# Side-chain changes in a minibinder for a Microbacterium response regulator

The target was a response regulator transcription factor from Microbacterium, possibly a single domain of it, and the starting design was a 65-residue minibinder. Every structure and binding effect described here came from prediction, and none was measured.

Target sequence: MPRRHSANPGALRVRPTLSPLPELTSREQEVLEALGEGKSTSEIAAALHLSVGTVKGYLSSIMAKWNARDRVQVIVLAVRSGALVLT

Starting binder sequence: MSDESREAEEIILALARIAVRIYARFKTTKEQDPDAAEEYLQWLRDLIRTARRYYEDRLAEEAAL

The two are predicted to dock like this:
Amino acid sequence: MPRRHSANPGALRVRPTLSPLPELTSREQEVLEALGEGKSTSEIAAALHLSVGTVKGYLSSIMAKWNARDRVQVIVLAVRSGALVLT
Amino acid sequence: MSDESREAEEIILALARIAVRIYARFKTTKEQDPDAAEEYLQWLRDLIRTARRYYEDRLAEEAAL
């Protein structure tokens, strides 16, 4: 298999202590962004027009993809990876 | 200061920003949605615990310098 010599052009002093995180679906990304706004599961469900159970399902999926034990770890990983930018 | 100490500080600040957002939502939501209120208190507890761990990691990193 041919190998690309990609030295990342943005090879800044990033600290990738973890493997690159799996990509999230559009719905998972919406749930992640709502977590960054401090929304509870009930508020996320209302905002996205989903049931609470469905939102919990998306949270579980994100946690499984990222090996996060809880939603606070999801937030930490998202900030470290740039998936969530807090201004 | 090491890159790990800078990253820990950035994480602590991000968690603090979210904690402020959580508390603001708790104050405006608790009477309308008591399930959300309980969830917010769990979030704040877990979030503070996590921020404290990152702070302790930063202190340990600085002591190693």

The binder laid two helices across the target. On helix 1, Ile11, Ala14, Leu15 and Ile18 covered a nonpolar patch formed by target Ile75, Val76, Val79 and Leu86. Binder Glu7 paired with target Arg80, while Arg21 and Arg25 reached the target backbone at Gly36 and Glu37. On helix 2, Glu39, Tyr40 and Trp43 met the target's Leu35 to Glu43 stretch and Arg71, and Leu47, Thr50 and Tyr54 rested on target Val72 or Val76.

Each round made substitutions in the baseline, the best design up to that point, and was judged against it.

## The center of the interface and its rim

Round 1 changed binder Ile18 to His and Trp43 to Glu. The isoleucine had packed against target Gly36, Ile75 and Leu86, and the tryptophan against target Leu35, Gly38, Lys39 and Arg71. Predicted affinity decreased sharply, and the pair was dropped. His18 kept the same neighbors, and the binder's new glutamate formed a salt bridge with target Arg71, but packing was lost at binder Ile11, Ile22 and Tyr54. Two polar groups in a largely nonpolar center may have unsettled the fit.

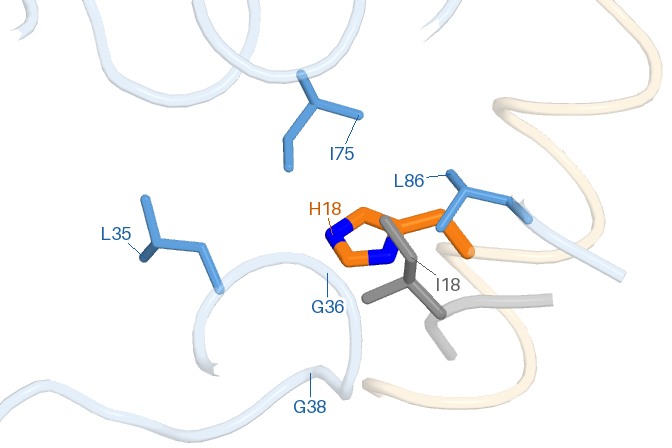
Ile18 to His near target Gly36, Ile75 and Leu86, with the old side chain gray, the new one orange and target residues blue. Dashes in these pictures mark polar contacts in a single prediction; the text goes by what most predictions agree on, which may be fewer bonds.

Round 2 paired Asp35 to Asn with Leu47 to Glu. Binder Asp35 had no steady target contact, while Leu47 leaned on target Val72. The predicted effect was strongly negative, so neither was kept. Asn35 stayed clear of the target and Glu47 still touched the valine. Holding a carboxylate against a nonpolar surface was a plausible cost, though the two changes were not separated.

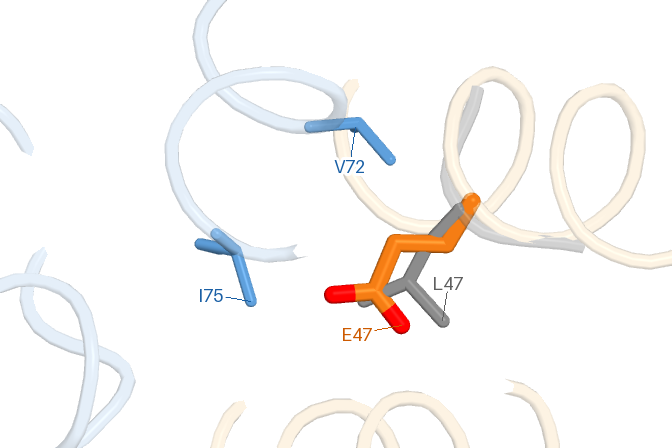
Leu47 to Glu, with target Val72 and Ile75.

Round 3 changed Thr29 to Asn, at a helix 1 position with no lasting target contact. Predicted affinity increased, and Asn29 entered the baseline. Its amide hydrogen-bonded to target Glu43, probably reaching a partner that the shorter threonine could not. The gain came even though binder Arg53 now lay near the like-charged target Arg69.

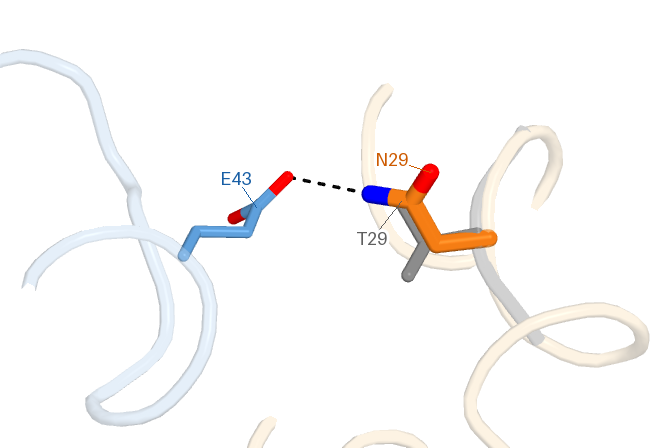
Thr29 to Asn, with target Glu43.

## Helix 2 and the binder's N-terminus

In round 4, binder Glu39 went to Trp and Tyr54 to Phe. The glutamate had hydrogen-bonded to the backbone and side chain of target Thr41 and formed a salt bridge with target Arg71; the tyrosine had rested on target Val76. The predicted effect was negative, and the baseline stood. Phe54 preserved the valine contact, whereas Trp39 only packed against target Ser40, Thr41 and Arg71. Losing the carboxylate's polar bonds seemed the likelier cause.

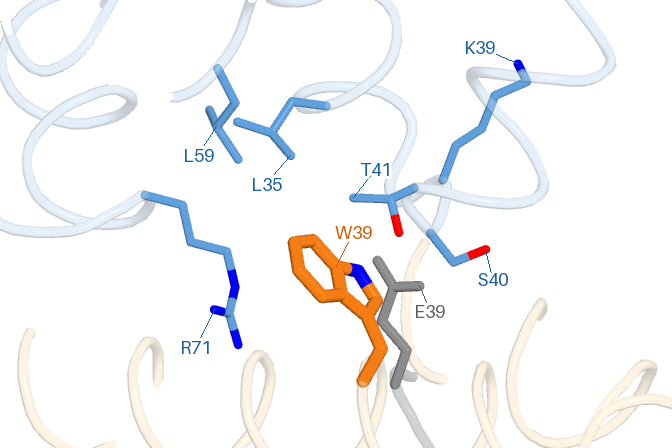
Glu39 to Trp, with target Ser40, Thr41 and Arg71.

Round 5 changed binder Glu4 to Arg, at a site with no steady hold on the target. Predicted affinity was essentially unchanged, and the substitution was not adopted. Arg4 found no partner either, which probably explained why reversing the charge mattered so little.

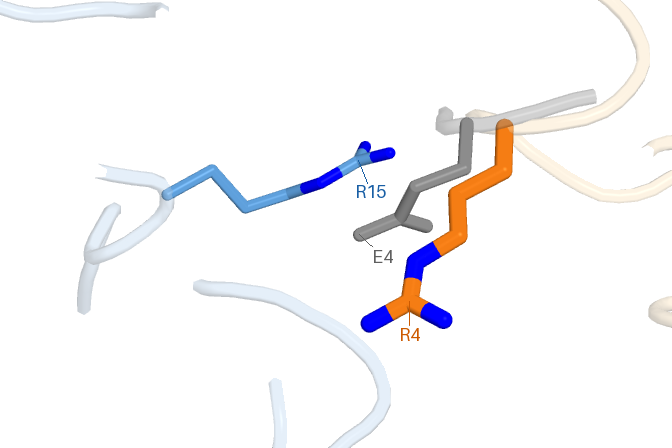
Glu4 to Arg, with target Arg15 and the old binder overlaid on the new pose.

Round 6 took binder Trp43 to Gln, replacing a ring that lay against target Leu35, Gly38 and Arg71. The predicted effect was neutral, and tryptophan stayed. Gln43 only grazed target Lys39, Ser40 and Arg71, and binder Arg17 lost its packing on target Thr87. The ring was apparently dispensable, although relief of the repulsion between binder Arg53 and target Arg69 could have masked a cost.

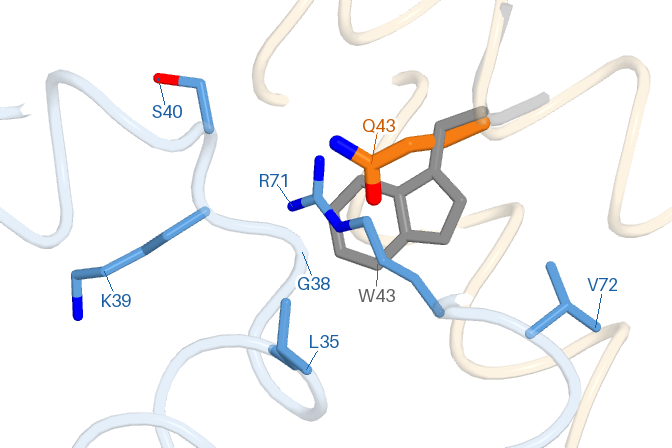
Trp43 to Gln, with target Leu35, Gly38, Lys39, Ser40 and Arg71.

## Around target Gly36 and Arg71

Round 7 combined Ile18 to Gln with Trp43 to Ile, removing the binder side chains that covered target Gly36, Ile75 and Leu86 and target Leu35, Gly38 and Arg71, respectively. A large decrease in predicted affinity followed, and both were discarded. Gln18 traded its packing for a hydrogen bond to the backbone of target Leu35, Ile43 touched only target Arg71, and binder Arg21 shifted its backbone bond from target Gly36 to Thr87. Since position 43 had tolerated glutamine, suspicion fell on the polar residue at 18, as in round 1, though neither round isolated it.

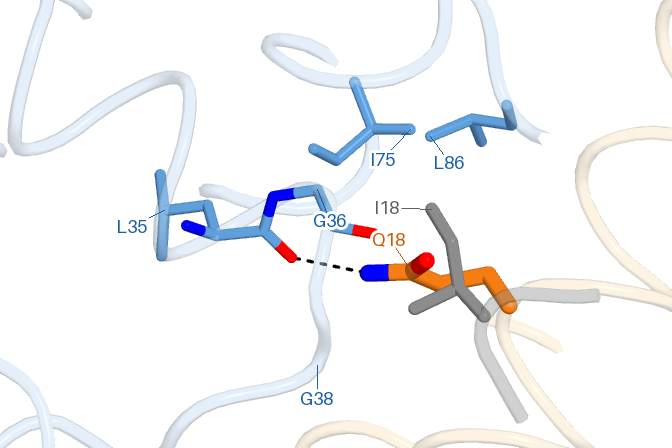
Ile18 to Gln, with target Leu35, Gly36, Ile75 and Leu86.

Round 8 changed binder Arg21 to Tyr. The arginine had hydrogen-bonded to the backbone of target Gly36 and packed on target Glu37. Predicted affinity decreased, so arginine remained. Tyr21 kept the packing without the bond, and binder Ile11 slipped off target Val79. A flexible hydrogen-bond donor probably suited this backbone better than a rigid ring.

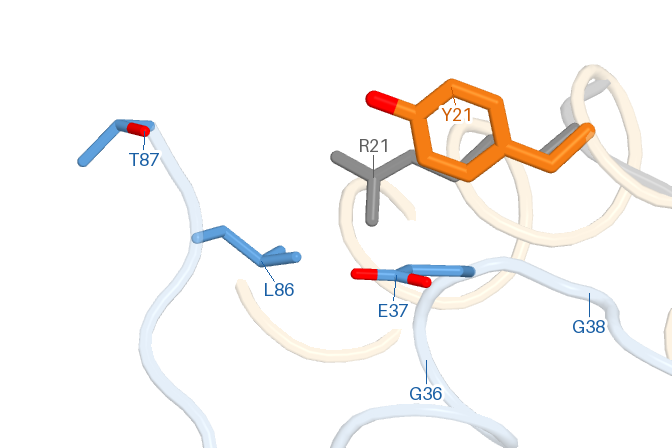
Arg21 to Tyr, with target Gly36, Glu37 and Gly38.

Round 9 brought Asp33 to Ser and Asp46 to Glu. Asp33, in the binder's loop, had hydrogen-bonded to target Ser42, while Asp46 just brushed target Val72. The pair had a negative predicted effect and was set aside. Ser33 made no steady contact. Glu46 formed a salt bridge with target Arg71, but binder Glu39 lost its own, so the design seemed to have merely relocated that bridge while giving up the loop's bond.

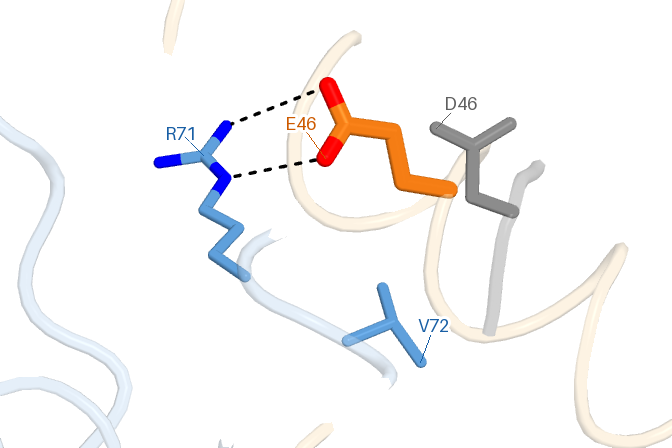
Asp46 to Glu, with target Arg71 and Val72.

Round 10 changed binder Arg17 to Ile and Trp43 to Tyr. Arg17 had lain along target Leu86 and Thr87, and Trp43 against target Leu35, Gly38 and Arg71. Predicted affinity held about level, leaving the baseline as it was. Ile17 touched only target Leu86. Tyr43 hydrogen-bonded to the backbone of target Leu35 and packed on target Gly38, Arg71, Val72 and Ile75. A gain at one site may have offset a loss at the other, or both may have been neutral.

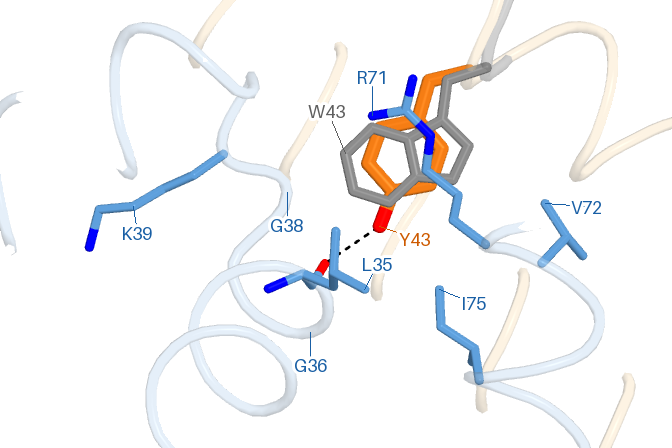
Trp43 to Tyr, with target Leu35, Gly38, Arg71, Val72 and Ile75.

## The patch at target Val76 and Arg80

In round 11, binder Ile11 went to Lys and Tyr54 to Ala. Both had covered target Val76, with Ile11 also meeting target Val79 and Arg80. The predicted effect was severely negative, and the pair was rejected. The binder could not be placed reliably, so no new contacts could be assigned. A positive charge beside valines and an arginine, together with the loss of a ring, presumably left this patch poorly matched.

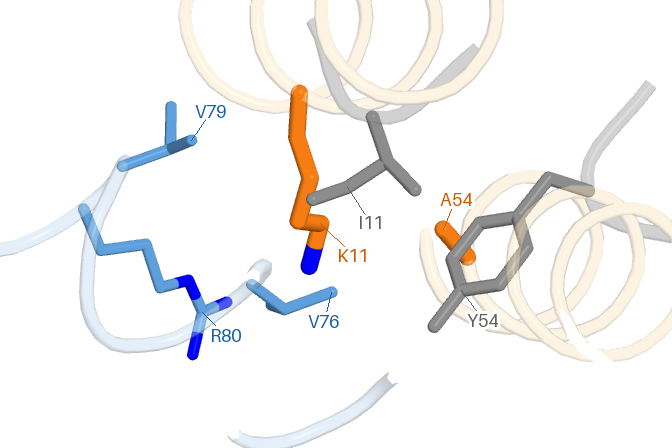
Ile11 to Lys and Tyr54 to Ala, with target Val76, Val79 and Arg80.

Round 12 combined Glu4 to Arg with Tyr54 to Trp. Binder Glu4 had no steady partner, and Tyr54 sat on target Val76. Predicted affinity increased, and both joined the baseline. Arg4 again made no lasting contact, while Trp54 spanned target Val76 and Arg80. Because Arg4 alone had been neutral, the gain most likely came from the broader indole covering more of the patch.

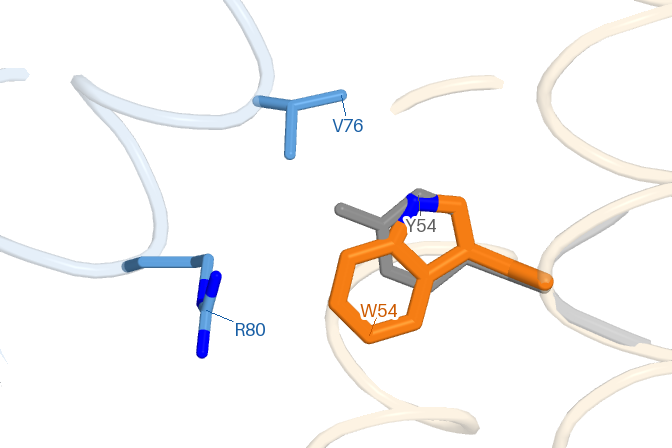
Tyr54 to Trp, with target Val76 and Arg80 and the old binder overlaid on the new pose.

Round 13 changed binder Glu7 to Ser, at the site of a salt bridge with target Arg80. Predicted affinity decreased steeply, and glutamate was retained. Short and uncharged, Ser7 hardly reached the arginine, suggesting that the charge pair anchored this end of helix 1.

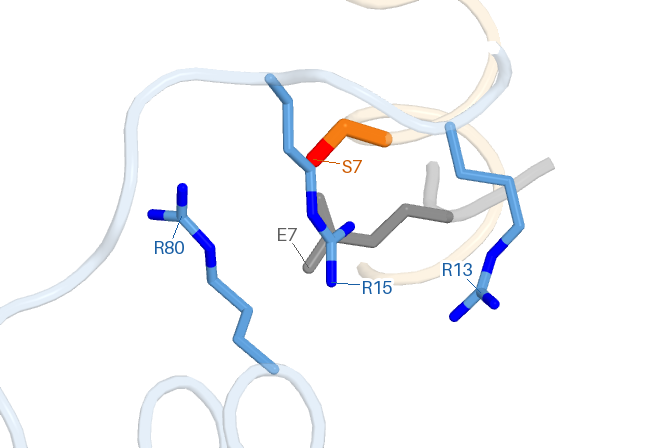
Glu7 to Ser, with target Arg13, Arg15 and Arg80.

## Target Glu43, Val72 and the C-terminus

Round 14 took binder Arg25 to Gly. The arginine had bonded to the backbone of target Glu37, packed on target Gly38 and Lys39 despite the lysine's like charge, and formed a salt bridge with target Glu43. The predicted effect was large and negative, so Arg25 stayed. Gly25 made no steady contact, and the bonds from binder Asn29 to target Glu43 and binder Arg17 to target Thr87 also vanished. The arginine probably organized this polar network, and glycine may also have weakened the helix.

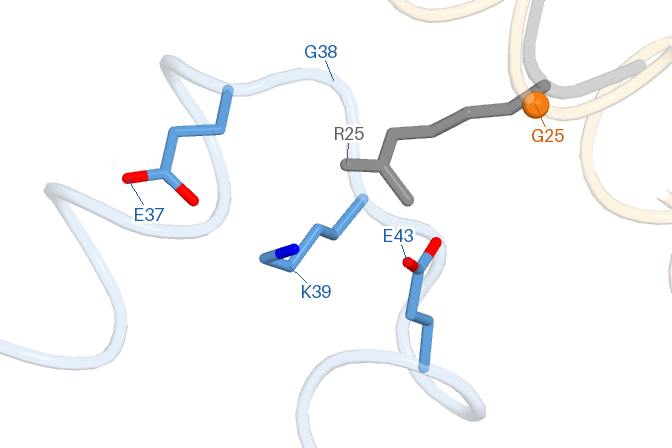
Arg25 to Gly, with target Glu37, Gly38, Lys39 and Glu43.

Round 15 changed binder Thr50 to Met, where the threonine had rested on target Val72. No appreciable change in predicted affinity resulted, and the baseline kept Thr50. Met50 reached target Val76 as well as Val72. The contacts did not explain why this extra packing brought no benefit.

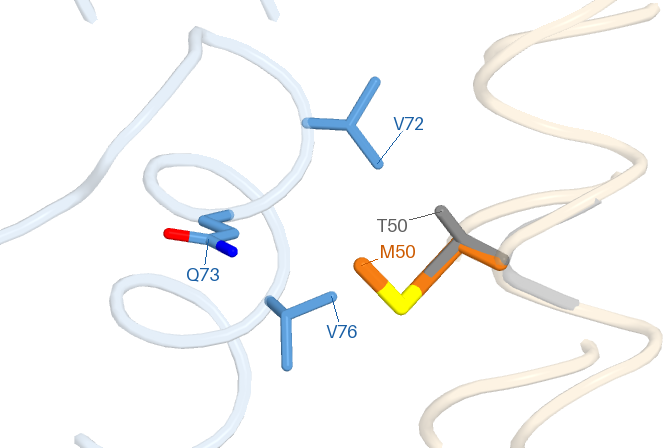
Thr50 to Met, with target Val72, Gln73 and Val76.

Round 16 paired Asp3 to Gln with Tyr40 to Lys. Binder Asp3 had no steady contact, while Tyr40 packed on target Ser40 and hydrogen-bonded to target Glu43. Predicted affinity decreased greatly, and neither was carried forward. Gln3 stayed off the target, and Lys40 formed a salt bridge with target Glu43 but no longer packed on the serine. The bridge may have been poor compensation for that packing, especially as binder Arg25 already paired with the same glutamate.

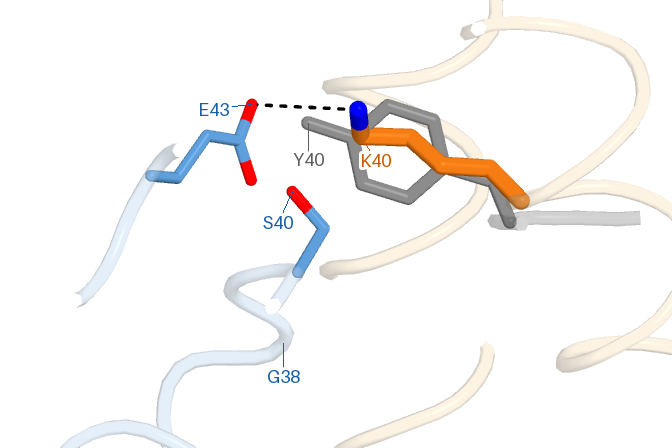
Tyr40 to Lys, with target Gly38, Ser40 and Glu43.

Round 17 changed binder Tyr40 to Leu and Trp43 to Tyr. Tyr40 had engaged target Ser40 and Glu43, and Trp43 had covered target Leu35, Gly38, Arg71 and Ile75. The predicted effect was positive, and this design became the baseline. Leu40 kept the serine packing without the bond to target Glu43. Tyr43 again bonded to the backbone of target Leu35 and reached target Val72, which binder Leu47 no longer touched. Compact packing at 40 and a well-placed hydroxyl at 43 could both have helped, but neither was tested alone.

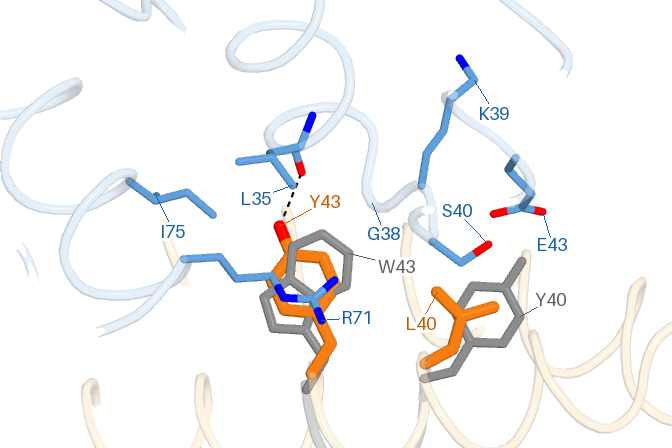
Tyr40 to Leu and Trp43 to Tyr, with target Leu35, Gly38, Ser40, Glu43, Arg71 and Ile75.

Round 18 changed binder Arg17 to Pro. The arginine had packed on target Leu86 and Thr87 and bonded to the latter's backbone. Predicted affinity decreased drastically, and proline was rejected. Pro17 only skimmed target Thr87, while binder Leu15 lost target Val76 and binder Asp33 lost target Ser42. Isoleucine had been tolerated here in round 10, so proline's disruption of the helix was a likelier cause than the missing arginine.

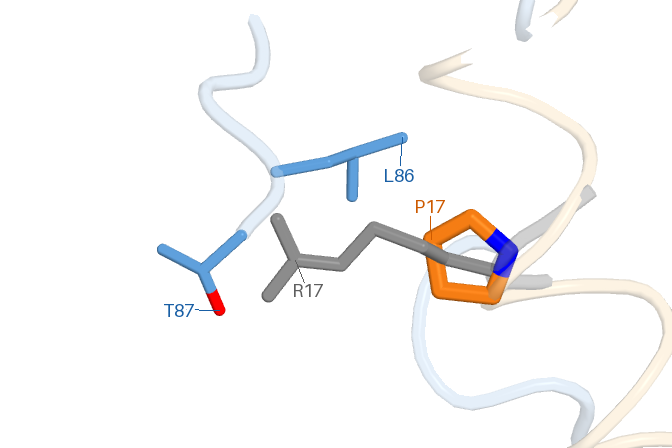
Arg17 to Pro, with target Leu86 and Thr87.

## The whole interface

The best design came from round 17 and carried Glu4 to Arg, Thr29 to Asn, Tyr40 to Leu, Trp43 to Tyr and Tyr54 to Trp. Its predicted affinity was far above that of the start, and its interface was modelled with confidence.

Final binder sequence: MSDRSREAEEIILALARIAVRIYARFKTNKEQDPDAAEELLQYLRDLIRTARRWYEDRLAEEAAL

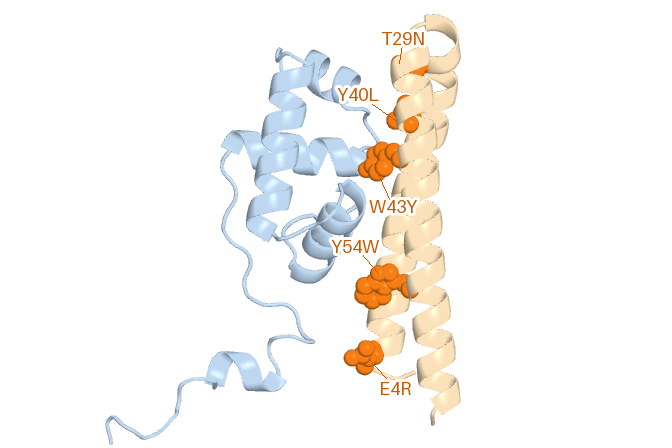
The final complex, with the target pale blue, the binder pale orange and side chains that differ from the start as orange spheres.

The predictions favored nonpolar cover for the target's Ile75, Val76, Val79 and Leu86, with isoleucines at binder positions 11 and 18 and a large aromatic at 54. Around that patch they favored matched polar partners: binder Glu7 for target Arg80, Arg21 for the target Gly36 backbone, Arg25 and Asn29 for target Glu43, and probably Glu39 for target Thr41 and Arg71. Binder Leu40 and Tyr43 were favored as a pair, while positions 4, 43 and 50 allowed some variety.

The predictions argued against glycine at binder position 25, proline at 17 and, on the evidence of paired substitutions, polar or charged residues at 11, 18 and 47. New salt bridges did not rescue designs that gave up existing packing or hydrogen bonds to form them.